# Side-chain changes in a minibinder against an Acidithiobacillus AAA domain-containing protein

Target, an AAA domain-containing protein from Acidithiobacillus: MALIRARDMRRAPRHWALIGPRLVGKSTFLTAMAKTILVVDTEGRGREIDGVNNCEVFLPDVLDRQDPLAISQALRRDAQDIQEAGIQLIAIDSLTPIYKRMAAEALAKNERRLNKNKSSAFVDKANAIRLFQDAAVSLGTDVAMIWHYETGRDGNGKEIRNQTISEMERQKLARSLNGMIELKREKNRRVARIVWSRAGGRALQGVEIVDEQGFWKGVPEQIDALFAEAGKRRQERIPAEAQAS

Starting binder: SERARFNKFIKRSQKRFLEKLGAYLRRRGNPQELRMFREAVRLFNKYVRSSSKADLRVYYRQLYALIAVIDAN

Backbone model:
Amino acid sequence: MALIRARDMRRAPRHWALIGPRLVGKSTFLTAMAKTILVVDTEGRGREIDGVNNCEVFLPDVLDRQDPLAISQALRRDAQDIQEAGIQLIAIDSLTPIYKRMAAEALAKNERRLNKNKSSAFVDKANAIRLFQDAAVSLGTDVAMIWHYETGRDGNGKEIRNQTISEMERQKLARSLNGMIELKREKNRRVARIVWSRAGGRALQGVEIVDEQGFWKGVPEQIDALFAEAGKRRQERIPAEAQAS
Amino acid sequence: SERARFNKFIKRSQKRFLEKLGAYLRRRGNPQELRMFREAVRLFNKYVRSSSKADLRVYYRQLYALIAVIDAN
Repeated sequence: MALIRARDMRRAPRHWALIGPRLVGKSTFLTAMAKTILVVDTEGRGREIDGVNNCEVFLPDVLDRQDPLAISQALRRDAQDIQEAGIQLIAIDSLTPIYKRMAAEALAKNERRLNKNKSSAFVDKANAIRLFQDAAVSLGTDVAMIWHYETGRDGNGKEIRNQTISEMERQKLARSLNGMIELKREKNRRVARIVWSRAGGRALQGVEIVDEQGFWKGVPEQIDALFAEAGKRRQERIPAEAQAS
Repeated sequence: SERARFNKFIKRSQKRFLEKLGAYLRRRGNPQELRMFREAVRLFNKYVRSSSKADLRVYYRQLYALIAVIDAN
């Protein structure tokens, strides 16, 4: 039942993207977000969450842990059980292998000269991620979608740091998300930076929250408060009718 | 309770996962993978009986060790 969650819009379900370098503490951030966490582990690296006491790992498909359609079907099949299990957060760790698989399959299709097959006309790989995102955000839990940086090259061949999800795909993801948070280290401290917020628009872009207590304690709640305040300010700009509507 | 419902969910989802994994590993025919899989099933069944967090963690460690071997092969 989503009514209580809607009434908790000061505490609206978090649908967040999380990005940051390895070893920045993304797994610890998840434990600061929620007590009971279901991790969809696409990379097979559950040891990164081994030190997380209240985190449980879910592998939705044995052979296709990187297949967004298989993941979507598993989430939809289990949706009621997930809600009844008291799971507070579903974390996709990470989107990187899913997108790499989608890119490889799209390349294979371009090399074929045959007519579109039924899976292309029925569910193409670009649309499979949309179905997966819809399945995740429809559960009523918080959702964290995670990806990484990787080394790339610019037009001059110089090494640069890119995100593992392209800008175009990030724009598509944004339709299902209400914020994107970059986790980073600066000297001896960890900082969460709001890359964008649905509620906050430009006002929250680039706002940083320092991990002052360690282990990201309290940082997700500070972000919640910023998003809620920004949402109130946008609602206050919408003129009320003469009636108390 | 919330813990009981959580354990029920994990037991159901992991059982389905192990059934698919077993079929896959039998097709691969690798003796090491099959041996590690049987140990993972034994540990899962111990968790099913106890519902304890400790047994679940031991099962997950075996499962991830198996996944690492599968990925290396």

Every structure and outcome here was predicted by computer, with nothing measured in a laboratory.

Trial 1. The R16V variant was predicted to bind less strongly than its parent, the starting binder. In the binder's first helix, R16 had formed a salt bridge with target D78 while lying against the like-charged R77. The variant could not be placed reliably on the target, so the lost bridge was only a plausible cause.

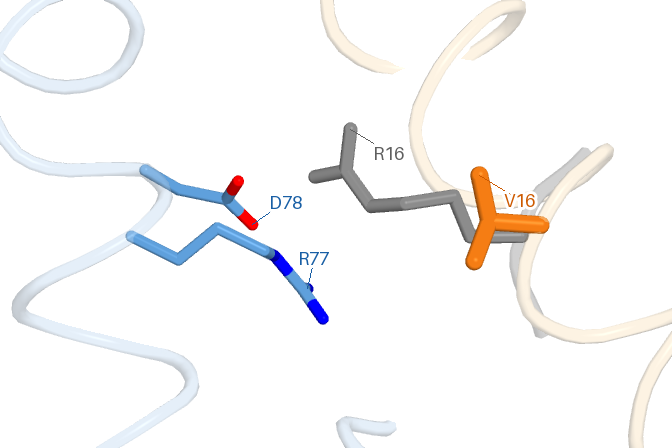
R16V near target R77 and D78, with the old side chain gray, the new one orange and target residues blue. The close-ups each come from a single predicted structure, whose polar contacts are dashed; the discussion ignores those that don't recur across predictions.

Trial 2. Introducing F6Y into the parent's first helix left predicted binding essentially unchanged. Both rings rested against target T36, E56 and I87, so the added hydroxyl apparently contributed little.

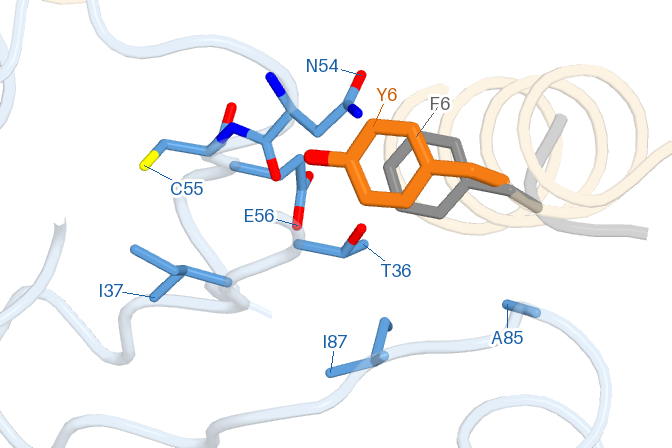
F6Y beside target T36, E56, A85 and I87.

Trial 3. The Y24S mutant was expected to bind just as the parent did. Tyrosine in the first helix had leaned on target loop residue L63, which serine only grazed, while binder Y64 gained contact with target L59. A large side chain at position 24 seemed dispensable.

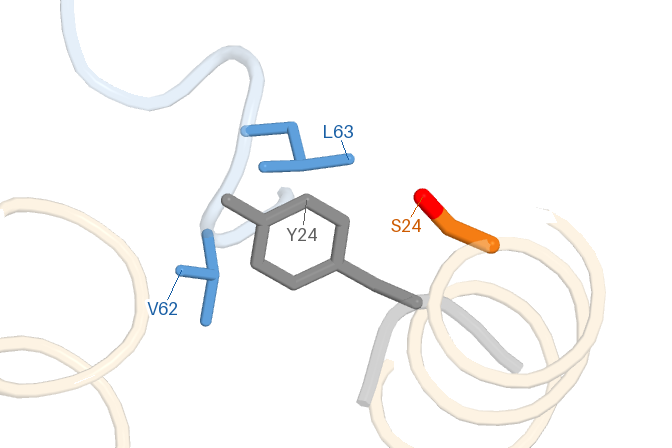
Y24S near target V62 and L63.

Trial 4. The K53L variant was predicted to bind about as strongly as the parent. Lysine in the binder's third helix had only brushed target N53 and N54. Leucine settled against target V52, but this hydrophobic contact brought no evident benefit.

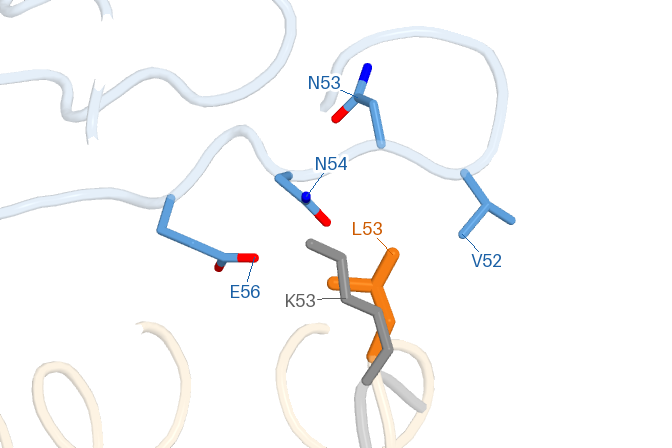
K53L beside target V52, N53, N54 and E56.

Trial 5. Placing R5W in the parent's first helix weakened predicted binding. Arginine had lain along target E84 and hydrogen-bonded to its backbone. A rigid indole may have been unable to do the same, although the variant gave no dependable bound structure to inspect.

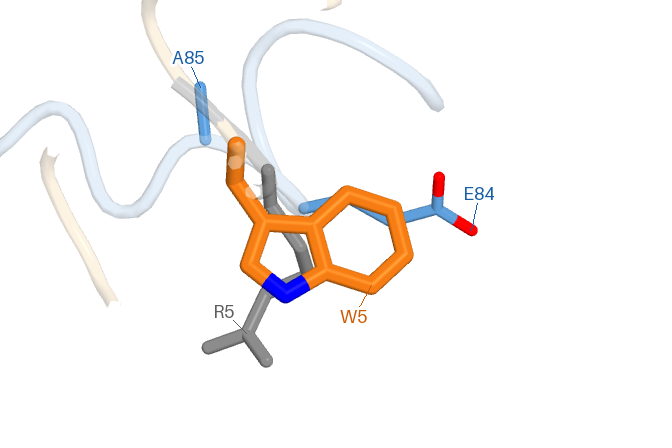
Binder mutation R5W near target E84 and A85.

Trial 6. The Y24F mutant was expected to bind much like the parent. Phenylalanine kept the contact with target L63, suggesting that the hydroxyl was unnecessary. Binder R5 stopped resting against target E84, at no apparent cost.

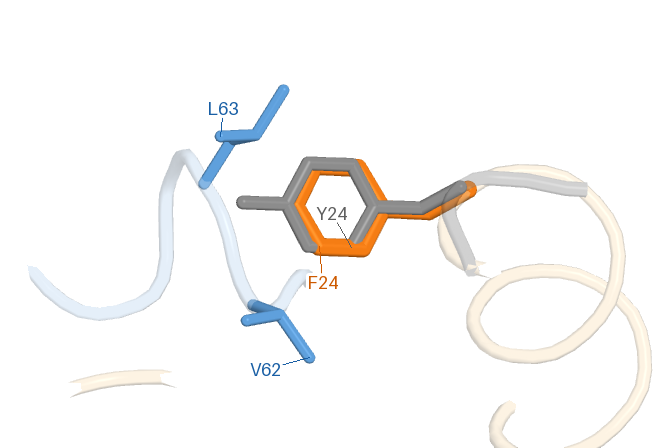
Y24F beside target V62 and L63.

Trial 7. The K20D variant was predicted to bind as strongly as the parent. This first-helix mutation removed a positive charge near target R77, but aspartate found no lasting partner. Elsewhere, binder R3 gained a salt bridge with target E56 and binder Y64 met target L59, while binder R5 lost its packing against target E84. These changes may have been minor or cancelled out.

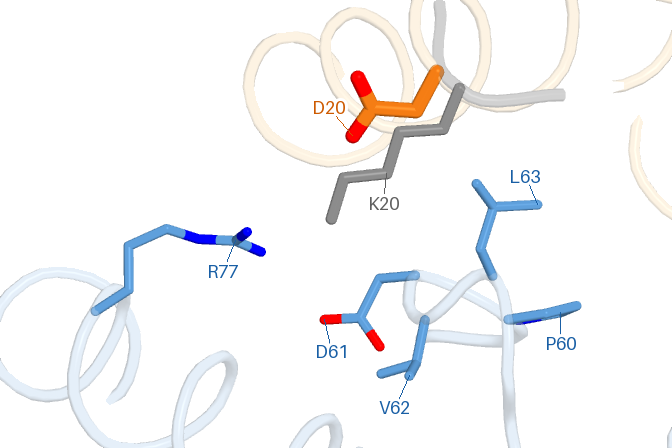
K20D near target D61, L63 and R77.

Trial 8. Introducing F9Y, F17V and Y60E together left predicted binding essentially unchanged. In the first helix, Y9 gained a hydrogen bond to target D78, whereas V17 gave up phenylalanine's contacts with target L59, D61 and V62. In the third, E60 lost tyrosine's hydrogen bond to the target V57 backbone and brought negative charge near target E56. A gain may have masked losses, and the starting binder remained the parent.

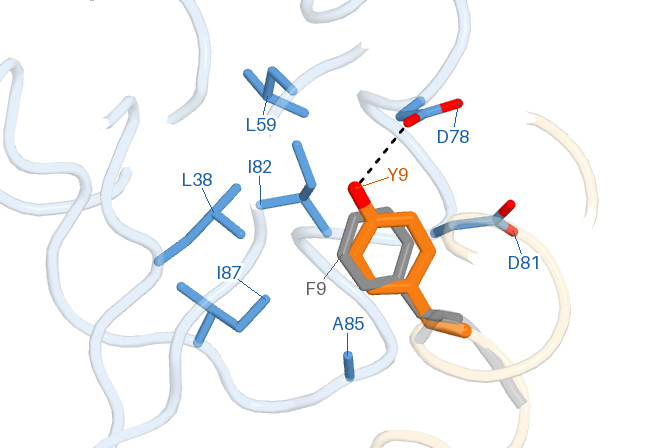
F9Y among target D78, D81, I82 and I87.

Trial 9. The F6L mutant was expected to bind more avidly than the parent. Leucine kept the contacts with target T36 and E56 and reached F58 in place of I87. Its smaller, branched side chain perhaps fitted this partly hydrophobic patch better than either aromatic ring. F6L was carried forward.

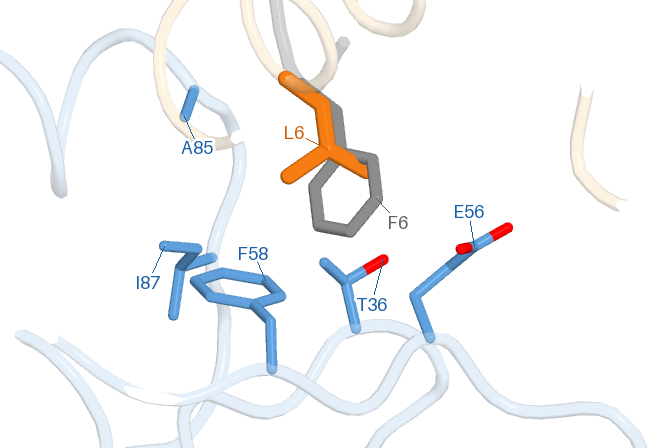
F6L among target T36, E56, F58 and I87.

Trial 10. The F9Y variant was predicted to bind more strongly than the new parent. Tyrosine stayed against target D78, D81, I82 and I87, lost F58 and A85, and added a hydrogen bond to D78; binder L6 picked up target A85. A ring tipped with a hydroxyl seemed to suit a site combining isoleucines with carboxylates. This variant became the parent.

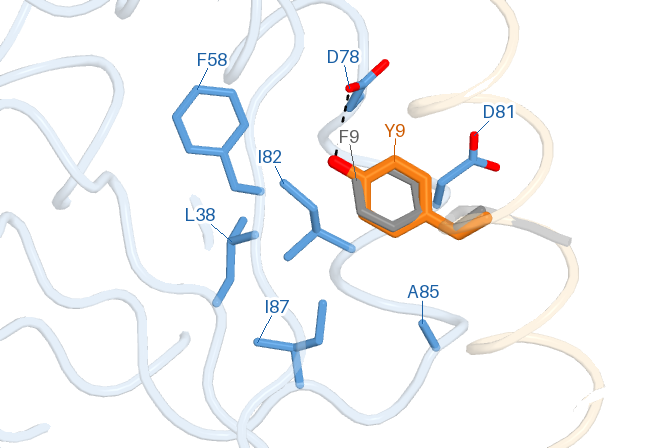
F9Y among target F58, D78, D81, I82 and I87.

Trial 11. Adding K20G, Y24F and D71P to the parent weakened predicted binding. In this parent, K20 had formed a salt bridge with target D61, and third-helix D71 another with target R65. Both disappeared, as did position 24's contact with target L63. Glycine and proline also tend to destabilize helices, so no single cause could be assigned.

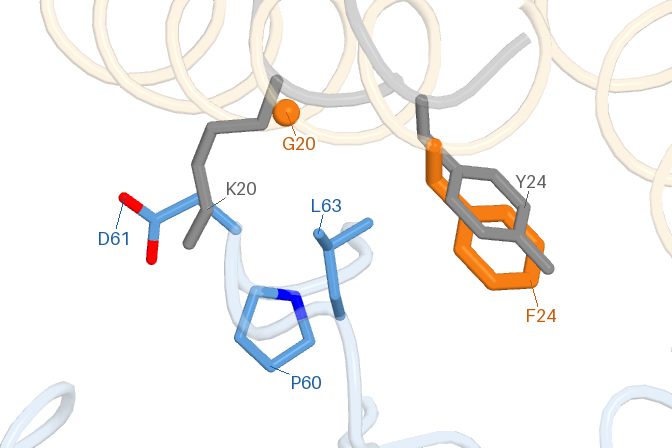
K20G and Y24F near target P60, D61 and L63.

Trial 12. The F17Y mutant was expected to bind just as the parent did. The ring stayed on target D61 and V62 and exchanged P60 for L63, while binder Y9 gained contact with target F58. This target loop appeared to accept either ring.

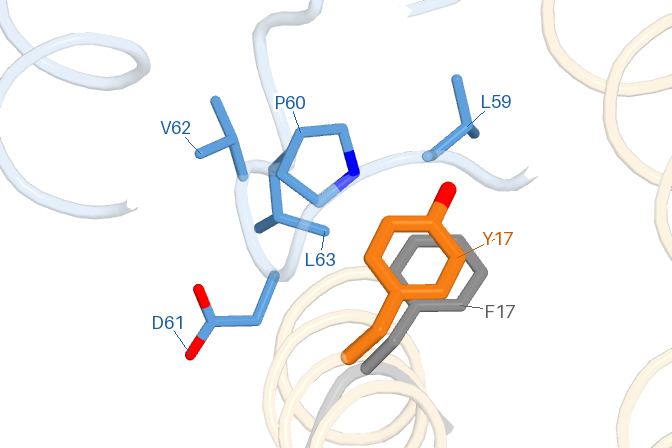
F17Y alongside target residues L59 through L63.

Trial 13. The Y24R variant was predicted to bind about as strongly as the parent. Arginine lay against target L63 as tyrosine had, presumably using the hydrocarbon portion of its long side chain.

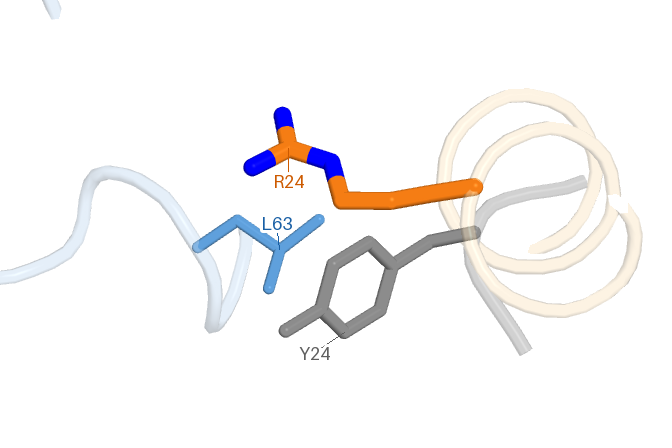
Y24R beside target L63.

Trial 14. Introducing Y9A, F17W and Y60F greatly weakened predicted binding. Alanine removed the ring that had nestled against target I82 and I87, along with its hydrogen bond to D78. Tryptophan added bulk where F17 had met target P60, D61 and V62. Phenylalanine lacked the hydroxyl of Y60, which had hydrogen-bonded to the target F58 backbone. No trustworthy complex emerged, and the three effects could not be separated.

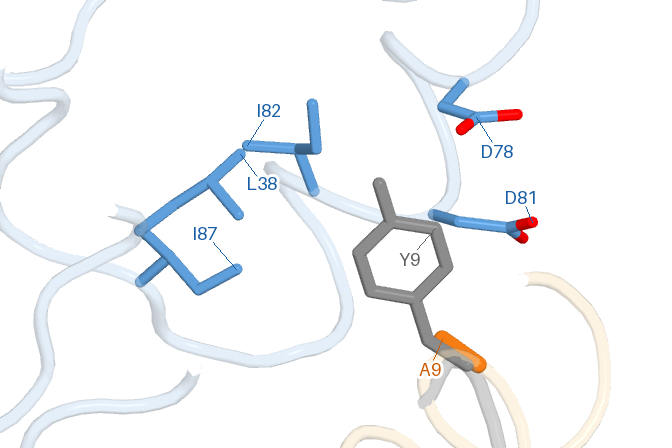
Y9A, laid onto the parent's pose, near target D78, D81, I82 and I87.

Trial 15. The K53P mutant was expected to bind much as the parent did. The faint contact with target N53 vanished and the binder shifted. Binder Y9 and S13 engaged target E56, and binder F17 reached target L59. Binder E2 left target G86, and binder R61 lost its salt bridge with target D50. The rearrangement apparently balanced out.

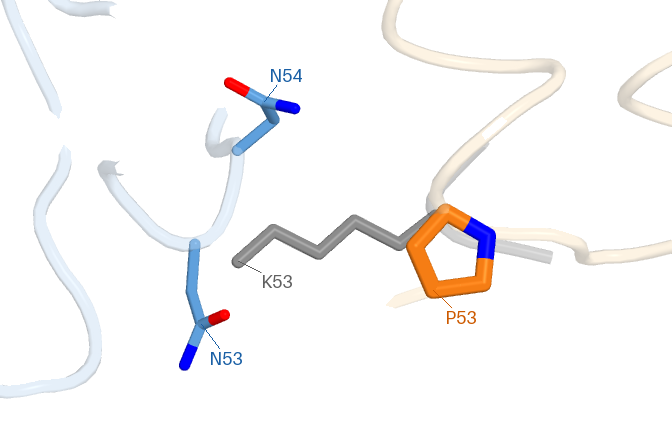
K53P near target N53 and N54.

Trial 16. The variant combining F17Y, Y24R and R57K was predicted to bind more strongly than the parent. Y17 exchanged target P60 for L63, and R24 kept its position's contact with L63. In the third helix, K57 replaced arginine's hydrogen bond to target N53 with packing and a salt bridge to target D50. The first two mutations had each been neutral alone, making that bridge an attractive explanation, but R57K was never tried separately and the mutations may have cooperated. All three were carried forward.

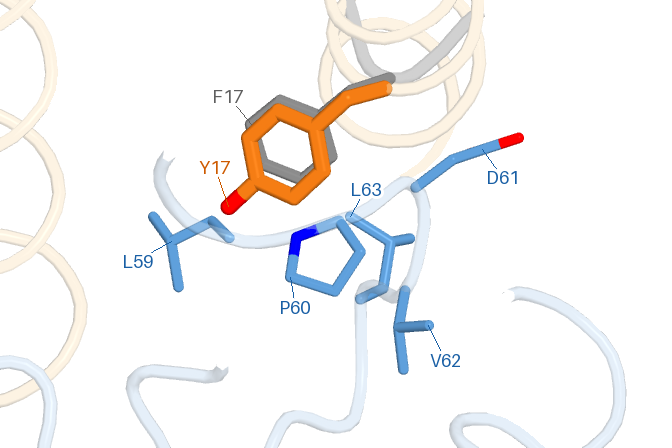
F17Y beside target P60, D61, V62 and L63.

Trial 17. Placing R61Y in the parent's third helix weakened predicted binding. Tyrosine lay against target D50 and hydrogen-bonded to it, where arginine had made a salt bridge. A neutral donor was probably a poorer partner for this carboxylate than a positive charge.

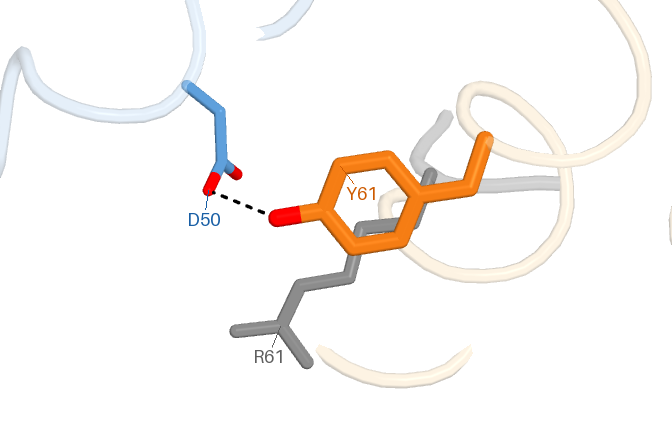
R61Y beside target D50.

Trial 18. The mutant carrying E2P, Y9F and A54E was expected to bind less avidly than the parent. At the start of the first helix, P2 lost glutamate's salt bridge with target R5 and its contact with G86. F9 traded target V57 for F58 and A85 and lost the hydrogen bond to D78. Third-helix position 54 stayed clear of the target. Binder L6 also withdrew from target A85 and I87, while binder K53 settled against target E56. The lost polar bonds plausibly mattered, and trial 10 had favored tyrosine at position 9, but each mutation's share remained unknown.

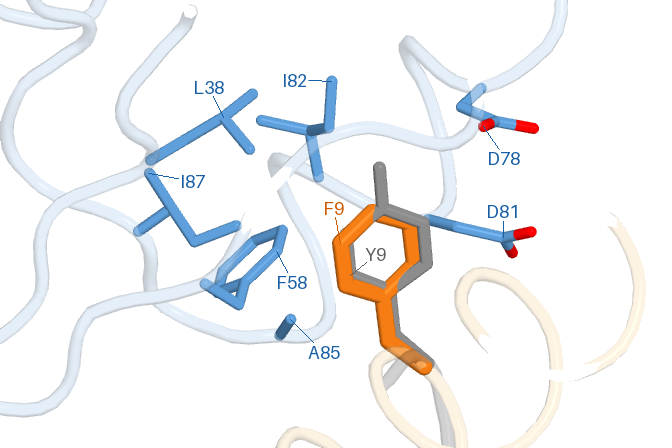
Y9F among target F58, D78, I82, A85 and I87.

The best design came from trial 16 and carried F6L, F9Y, F17Y, Y24R and R57K. It was predicted to bind far more strongly than the starting binder, with a confidently modelled interface.

Final binder: SERARLNKYIKRSQKRYLEKLGARLRRRGNPQELRMFREAVRLFNKYVRSSSKADLKVYYRQLYALIAVIDAN

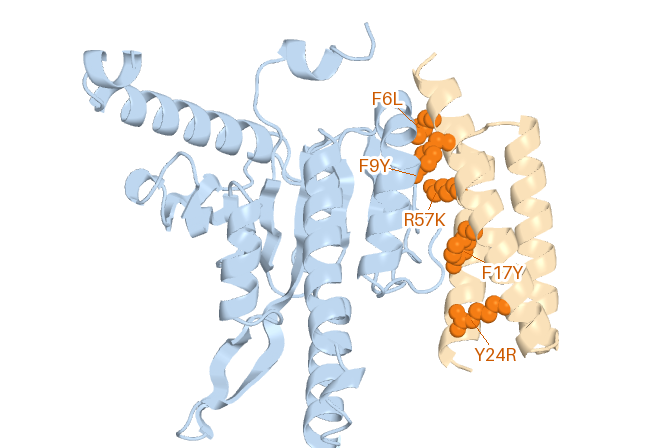
The final complex, with the target pale blue, the binder pale orange and side chains that differ from the start as orange spheres.

In the binder's first helix, the predictions favored leucine over an aromatic ring at position 6, and tyrosine at position 9 to cover target I82 and I87 while bonding to D78. They favored keeping arginine at position 5, for the target E84 backbone, and at position 16, for target D61 and D78. Position 17 accepted phenylalanine or tyrosine against the target loop around V62.

In the third helix, the favored design presented positive side chains, K57 and R61, to target D50. Binder Y60 and Y64 supplied packing and hydrogen bonds, and binder D71 paired with target R65, although none of these three was varied alone. Binder positions 24 and 53 tolerated very different side chains. Overall, the predictions argued against exchanging the arginines at positions 5, 16 and 61 for the uncharged residues tried, and against combinations that stripped away salt bridges or the ring and hydroxyl of Y9.